Engineer: The target is an HPr family phosphocarrier protein from Ureaplasma: MVRRKYIIKAKVEDFIKCISSLVNQTCDFSSSIKVHANNMKADGKSIINIMALGIVENTAVEFVANGDDEHEAIQRIHEILERYEVI

The starting binder is a nanobody: QVQLVESGGGSAQPGGSLRLSCAVSGSGIMPLLMGWFRQAPGKQRELVARILILRGLPNYADSVKGRFTISRDNGWNTVYLQSNSLKPEDSAVYYCNVLVLDDRTQDINEYWGQGTQVTVSS

Structure prediction before any mutation:
């Protein structure tokens, strides 16, 4: 089980635009992916579940990967968040 | 195909009220973020208000806080901007802006309305 925390530095509309790419890639991993924010948890492979967390600018978000490819999944999530400049 | 229908613009006196409406329609879509931006002649487009549809969470520009209220309908396809205590500086073209999830492709797409003139007399 691997986890990483971030503070979202982008406007909510820019973060939402990132989510489609994020979920498209997290679905390629066998690991379970969970997103924690605002004292709630979401399936990191579901756009609707992530959106229900209410993530906005300055929200603390934690990604949790658990499975055979958990390190690769967490690293890929980090790269996507950096590429979209949302962290 | 996504369609936006804007309504509710027009003229008001200072201190008056207007209610703007923006409706999204389309098959197999889920609105995620809806709201308004405005642009006055010679100025940059600026955020007015937006609402995260799934949580009903609004966000407002400082210039309209306490005067404007954004809300969603029960079907989550229409949002309203109740604009009270209007000032001449609120005069602008108001553009509905939406981010929409396409259920089939899982793409998130952005759409803009054609704009609605709001004029508050000086």
């Amino acid at each position: 089980m691997v986890r990483r925390k971030y503070i979202i530095k982008a406007k909510v509309e820019d973060f939402i635009k990132c989510i489609s790419s994020l979920v498209n890639q997290t679905c390629d991993f066998s690991s379970s992916i969970k997103v924690h924010a605002n004292n709630m948890k979401a399936d990191g492979k579901s756009i609707i579940n992530i959106m229900a967390l209410g993530i906005v600018e300055n929200t603390a978000v934690e990604f949790v990967a658990n499975g055979d490819d958990e390190h690769e999944a967490i690293q890929r999530i980090h790269e996507i968040l950096e590429r979209y400049e949302v962290i | 195909q996504v369609q936006l229908v804007e309504s509710g613009g027009g003229s008001a006196q200072p201190g008056g009220s207007l209610r703007l409406s923006c409706a999204v329609s389309g098959s197999g879509i889920m609105p995620l973020l809806m709201g308004w931006f405005r642009q006055a002649p010679g100025k940059q487009r600026e955020l007015v208000a937006r609402i995260l549809i799934l949580r009903g969470l609004p966000n407002y520009a400082d210039s309209v806080k306490g005067r404007f209220t954004i809300s969603r309908d029960n079907g989550w396809n229409t949002v309203y901007l109740q604009s009270n205590s209007l000032k001449p500086e609120d005069s602008a073209v108001y553009y509905c802006n939406v981010l929409v999830l396409d259920d089939r492709t899982q793409d998130i797409n952005e759409y803009w309305g054609q704009g609605t003139q709001v004029t508050v007399s000086s």

How does it sit on the target?

Analyst: The structures and binding outcomes here are all computed estimates, and none has been measured. Numbering runs sequentially along each chain, without an antibody scheme.

The nanobody covers a largely hydrophobic patch of helices and an adjoining loop. In CDR1, Met30 rests on target Ile48, Leu32 on Met51, and Leu33 on Val12, Glu13 and Ile16. CDR2 adds Leu52, Leu54 and Arg55, while CDR3 brings Leu99, Leu101, Gln106 and Ile108. Binder Arg50 and Glu110 form salt bridges with target Glu13 and Lys17, respectively.

Engineer: How would you characterise mutating binder arginine 50 to asparagine?

Analyst: Predicted binding improves, and this becomes the working design. The CDR2 arginine lies against target Val12 and pairs with Glu13, whereas asparagine simply hydrogen-bonds to Glu13. Binder Leu99 and Ile108 gain contacts with target Lys17 and Ile47, though Leu54 loses target Ala52. The shorter side chain may let CDR3 settle closer.

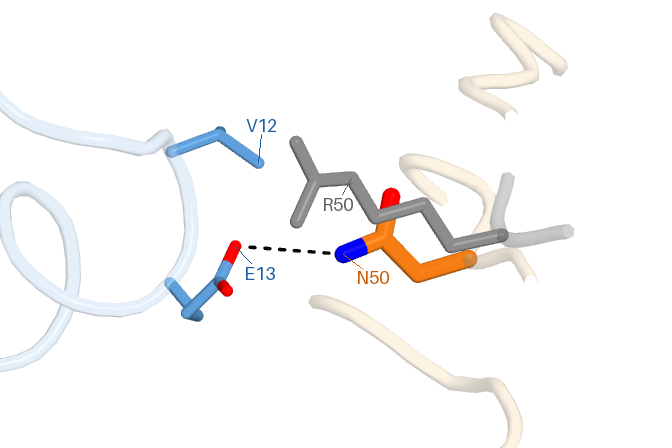
Arginine 50 to asparagine, with the old side chain gray, the new one orange, and target Val12 and Glu13 blue. Throughout, dashed lines are the polar contacts of just the one model drawn; a bond that most other predictions lack is treated as absent in the text.

Engineer: Is the aspartate 103 to leucine variant worse than the working design?

Analyst: No, they are predicted to be comparable, so aspartate stays. It has no steady target contact, and leucine only grazes target Ile48. Binder Gln106 gains a backbone hydrogen bond to target Ser20, but position 103 in CDR3 seems too peripheral to matter much.

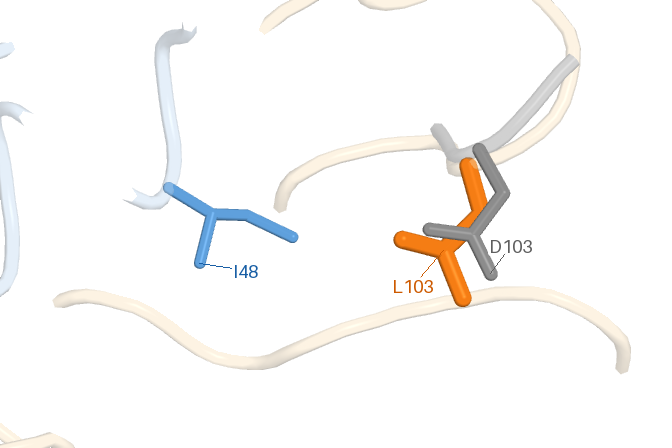
Aspartate 103 to leucine, beside target Ile48.

Engineer: Take leucine 32 to isoleucine, leucine 54 to isoleucine and arginine 55 to threonine together. Tighter, looser or the same?

Analyst: Far looser in the prediction, so none is kept. Both isoleucines touch more target residues, but Thr55 loses arginine's hydrogen bonds to the backbone of target Ala52 and Leu53. CDR3 also loses packing against target Lys17 and Ile47. Those losses may contribute, though no single mutation can be blamed.

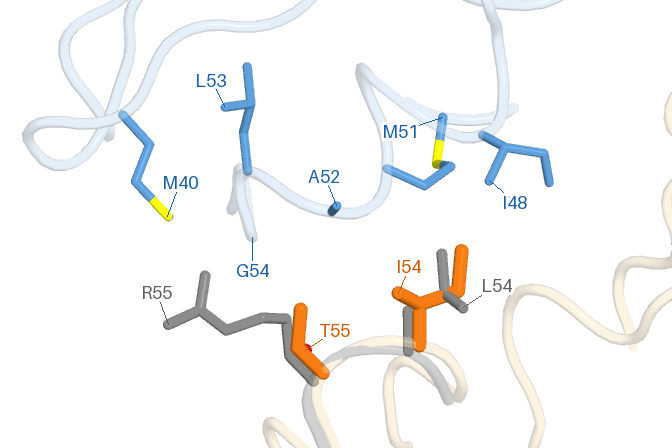
Arginine 55 to threonine and leucine 54 to isoleucine, near target Ile48, Met51, Ala52 and Leu53.

Engineer: Is binding worse or better with aspartate 107 to asparagine?

Analyst: Neither, as modelled, and aspartate remains. Both side chains just brush target Ser20, so the charge at this CDR3 position appears unimportant.

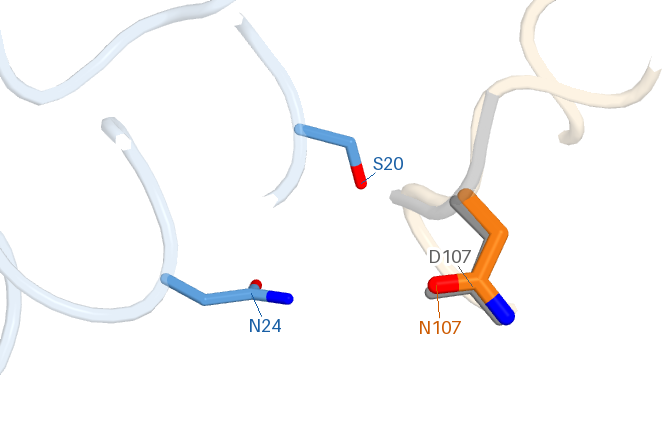
Aspartate 107 to asparagine, with target Ser20 and Asn24.

Engineer: What is expected from asparagine 50 to arginine, aspartate 103 to leucine and glutamine 106 to leucine?

Analyst: Binding is expected to weaken, so the working design stands. Arg50 recovers its contacts with target Val12 and Glu13, Leu103 skims target Ile48, and the Leu106 backbone hydrogen-bonds to target Ser20. Binder Ile108 loses target Ile47. That fits the earlier preference for Asn50, although the other mutations may contribute.

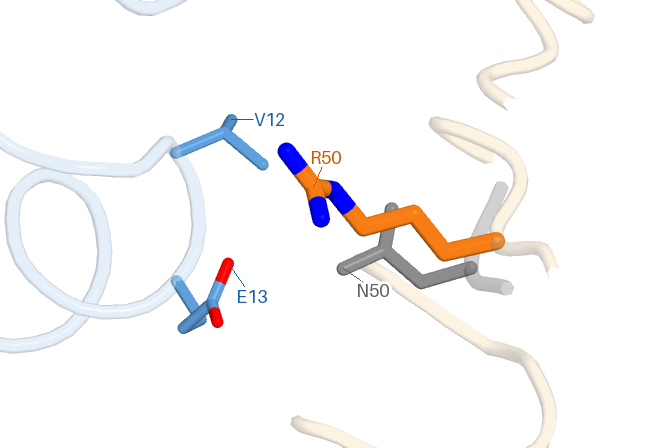
Asparagine 50 to arginine, beside target Val12 and Glu13.

Engineer: Characterise the outcome of aspartate 107 to glutamate.

Analyst: Predicted binding is essentially unchanged, and the mutation is left out. Despite its extra reach, glutamate makes only the same glancing contact with target Ser20.

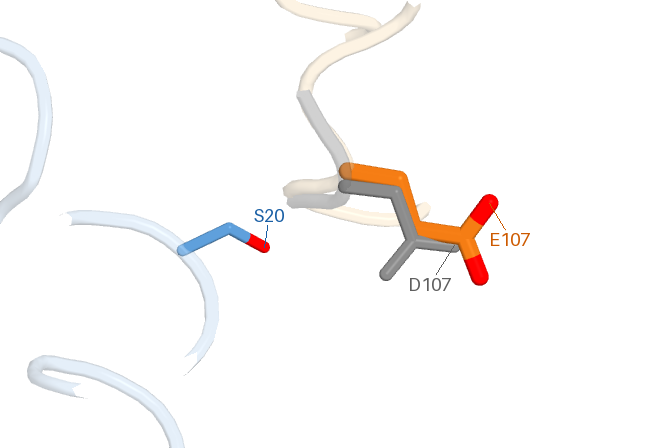
Aspartate 107 to glutamate, next to target Ser20.

Engineer: Does the leucine 33 to lysine variant bind worse than the working design?

Analyst: Yes, far worse by prediction, so leucine stays. This CDR1 leucine nestles against target Val12, Glu13 and Ile16. Lysine keeps only Ile16 and forms no salt bridge with Glu13, while binder Leu99 loses target Glu13 and Lys17. Burying a charge in this mostly nonpolar spot is probably costly.

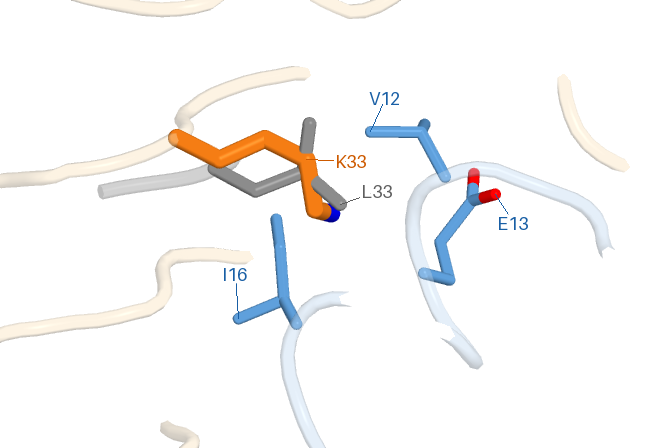
Leucine 33 to lysine, with target Val12, Glu13 and Ile16.

Engineer: Your verdict on leucine 33 to alanine: tighter, looser or the same?

Analyst: Much looser, as computed, and it is dropped. Alanine holds none of leucine's contacts, and the nanobody adopts a different pose. Leucine's nonpolar bulk seems to anchor the arrangement.

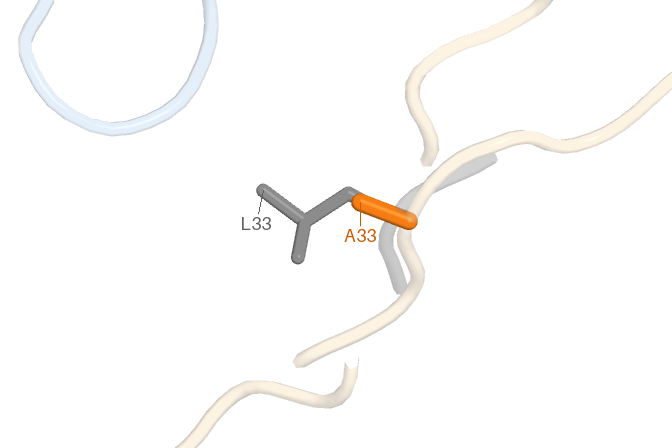
Leucine 33 to alanine, with the old binder laid onto the new pose.

Engineer: Is binding worse or better with arginine 55 to phenylalanine?

Analyst: Worse in the prediction, so it is not adopted. The ring lies against target Met40, Leu53 and Gly54, and binder Leu57 gains packing with target Val56. However, the ring cannot replace arginine's hydrogen bonds to the target backbone, which appear to be worth more.

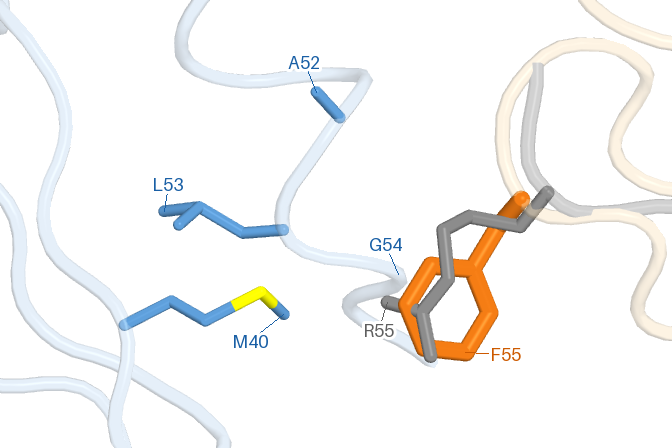
Arginine 55 to phenylalanine, among target Met40, Ala52, Leu53 and Gly54.

Engineer: Report the expected outcome of leucine 54 to proline, leucine 57 to methionine and glutamate 110 to aspartate.

Analyst: Binding is expected to be greatly impaired, and all three are discarded. In CDR2, proline reduces leucine's packing against target Met51 to a light touch, while Met57 settles against target Gly54. Asp110 keeps the salt bridge to target Lys17, but binder Asn50 loses its hydrogen bond to target Glu13, and Leu99 loses Lys17. Proline may distort the loop, though its effect is not isolated here.

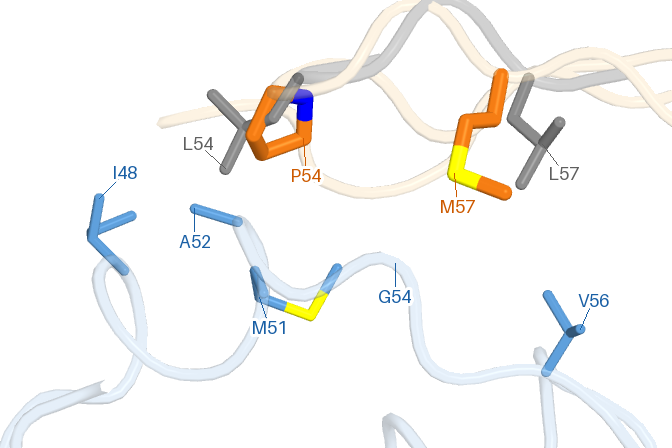
Leucine 54 to proline and leucine 57 to methionine, near target Met51, Gly54 and Val56.

Engineer: How would you characterise arginine 55 to glutamine?

Analyst: Predicted binding improves, making this the working design. Arginine hydrogen-bonds to the backbone of target Ala52 and Leu53; glutamine bonds to that of Met51 and Ala52 and rests against Gly54. A neutral donor of this length may fit the helix end more neatly.

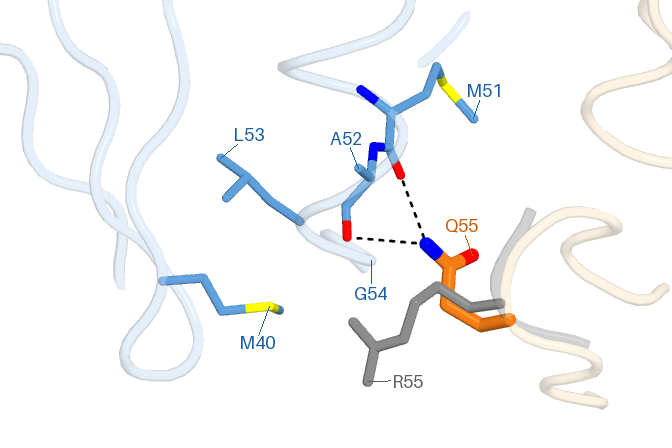
Arginine 55 to glutamine, with target Met51, Ala52, Leu53 and Gly54.

Engineer: Is a variant with methionine 30 to phenylalanine, leucine 99 to phenylalanine and aspartate 107 to serine worse than the working design?

Analyst: No, it is predicted to bind better, and all three are carried forward. Phe30 keeps the contact with target Ile48, Phe99 keeps target Ile16 and Lys17 but gives up Glu13, and Ser107 brushes target Ser20 and Ile47.

Elsewhere, binder framework Leu47 meets target Glu13, and Leu54 regains target Ala52. Binder Ile108 trades packing against target Ser20 for a backbone hydrogen bond to it, and Glu110 loses its salt bridge. A better overall fit may outweigh that loss, but no one mutation can take the credit.

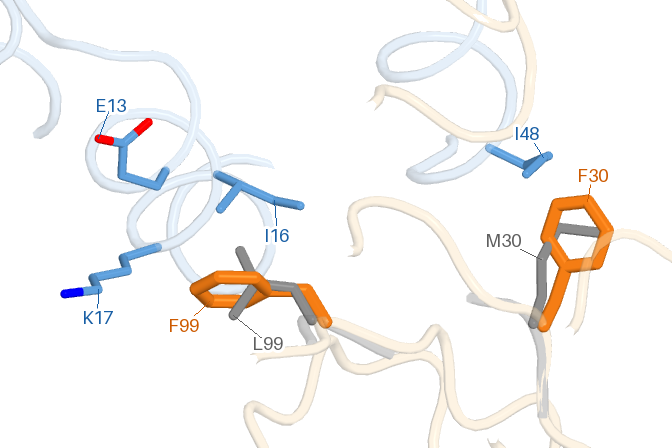
Leucine 99 and methionine 30 each to phenylalanine, with target Glu13, Ile16, Lys17 and Ile48.

Engineer: Give a verdict on leucine 101 to tyrosine: tighter, looser or the same?

Analyst: About the same, as modelled, so leucine stays. Either CDR3 side chain covers target Ile47 and Ile48, though with tyrosine binder Leu54 loses Ile48. The larger ring seems to fit without adding anything.

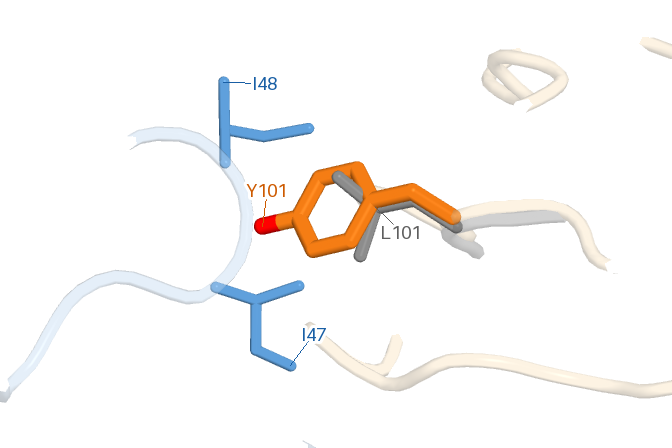
Leucine 101 to tyrosine, beside target Ile47 and Ile48.

Engineer: Is binding worse or better with leucine 32 to isoleucine, leucine 52 to serine and phenylalanine 99 to tyrosine?

Analyst: Far worse by prediction, and none is kept. In the working design, Leu32 touches target Ile16 and Met51, Leu52 touches target Val12 and Gly54, and Phe99 touches target Ile16 and Lys17. The variant cannot be placed reliably on the target, so its contacts are unknown. Losing nonpolar packing is a plausible cause, but the mutations cannot be separated.

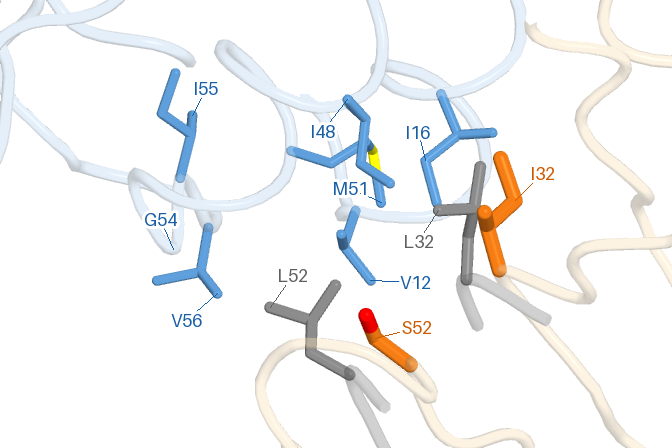
Leucine 32 to isoleucine and leucine 52 to serine, near target Val12, Ile16, Met51 and Gly54.

Engineer: What is expected from leucine 54 to serine?

Analyst: Weaker binding is expected, so leucine remains. It spans target Ile48, Met51 and Ala52, whereas serine scarcely reaches the last two. A small polar side chain probably leaves this hydrophobic surface poorly covered.

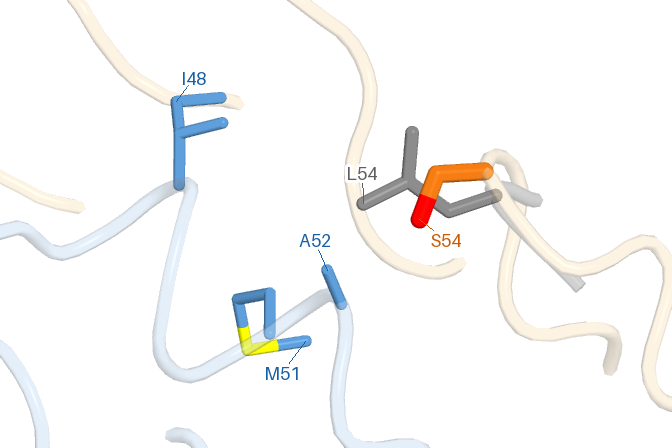
Leucine 54 to serine, with target Ile48, Met51 and Ala52.

Engineer: Characterise the outcome of phenylalanine 99 to tryptophan.

Analyst: Predicted binding is impaired, and phenylalanine stays. Both rings lie against target Ile16 and Lys17, so the contacts do not explain the difference. Tryptophan may simply be too bulky.

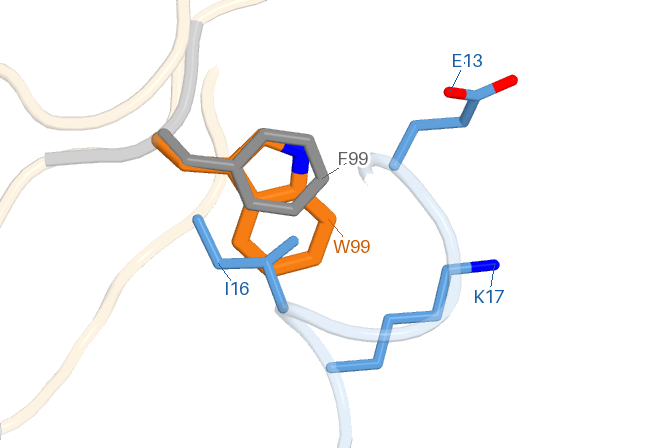
Phenylalanine 99 to tryptophan, beside target Glu13, Ile16 and Lys17.

Engineer: Is the phenylalanine 30 to tyrosine variant worse than the working design?

Analyst: No, computed binding is comparable, and phenylalanine is retained. Tyrosine loses the steady contact with target Ile48, which suggests that this contact contributes little.

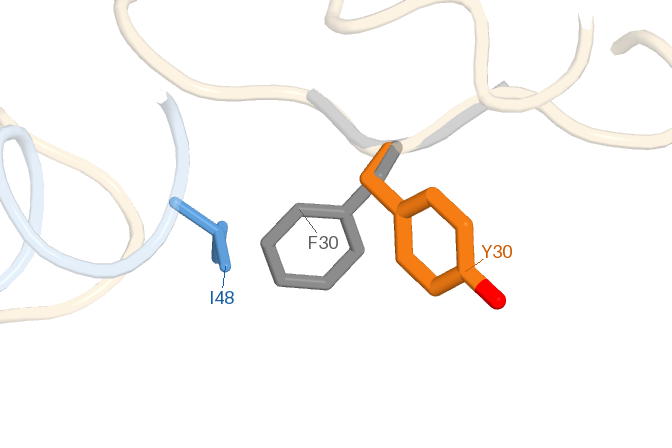
Phenylalanine 30 to tyrosine, near target Ile48.

Engineer: Which design comes out best overall?

Analyst: The one combining methionine 30 to phenylalanine, arginine 50 to asparagine, arginine 55 to glutamine, leucine 99 to phenylalanine and aspartate 107 to serine. It is predicted to bind far better than the start, with a confidently modelled interface.

Its sequence is: QVQLVESGGGSAQPGGSLRLSCAVSGSGIFPLLMGWFRQAPGKQRELVANILILQGLPNYADSVKGRFTISRDNGWNTVYLQSNSLKPEDSAVYYCNVFVLDDRTQSINEYWGQGTQVTVSS

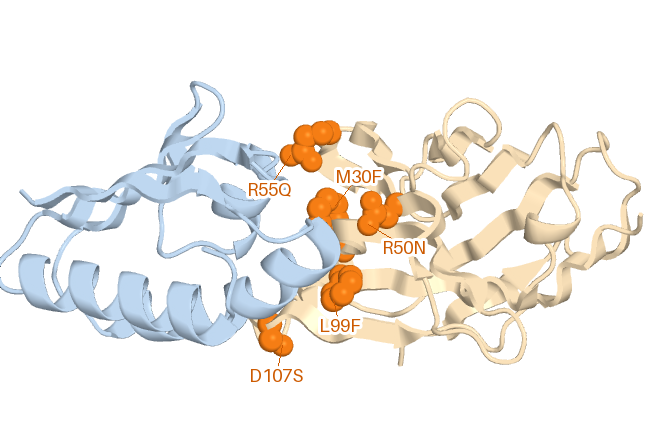
The final complex, with the target pale blue, the binder pale orange, and side chains that differ from the start as orange spheres.

Engineer: So what does this target want from a binder?

Analyst: The predictions favor well-fitted nonpolar side chains over target Val12, Ile16, Ile47, Ile48 and Met51. Binder Leu33 is the clearest anchor, with Leu54 also mattering and phenylalanine preferred to tryptophan at 99. Leu32, Leu52, Leu101 and Ile108 complete that surface. They also favor neutral amides over arginine at two places: Asn50 facing target Glu13, and Gln55 bonding to the backbone of target Met51 and Ala52.

Binder positions 30, 101, 103 and 107 tolerate the single mutations tried. The changes to avoid, by these predictions, are lysine or alanine at 33, a small polar residue at 54, an oversized ring at 99, and a side chain at 55 that cannot hydrogen-bond to the target backbone.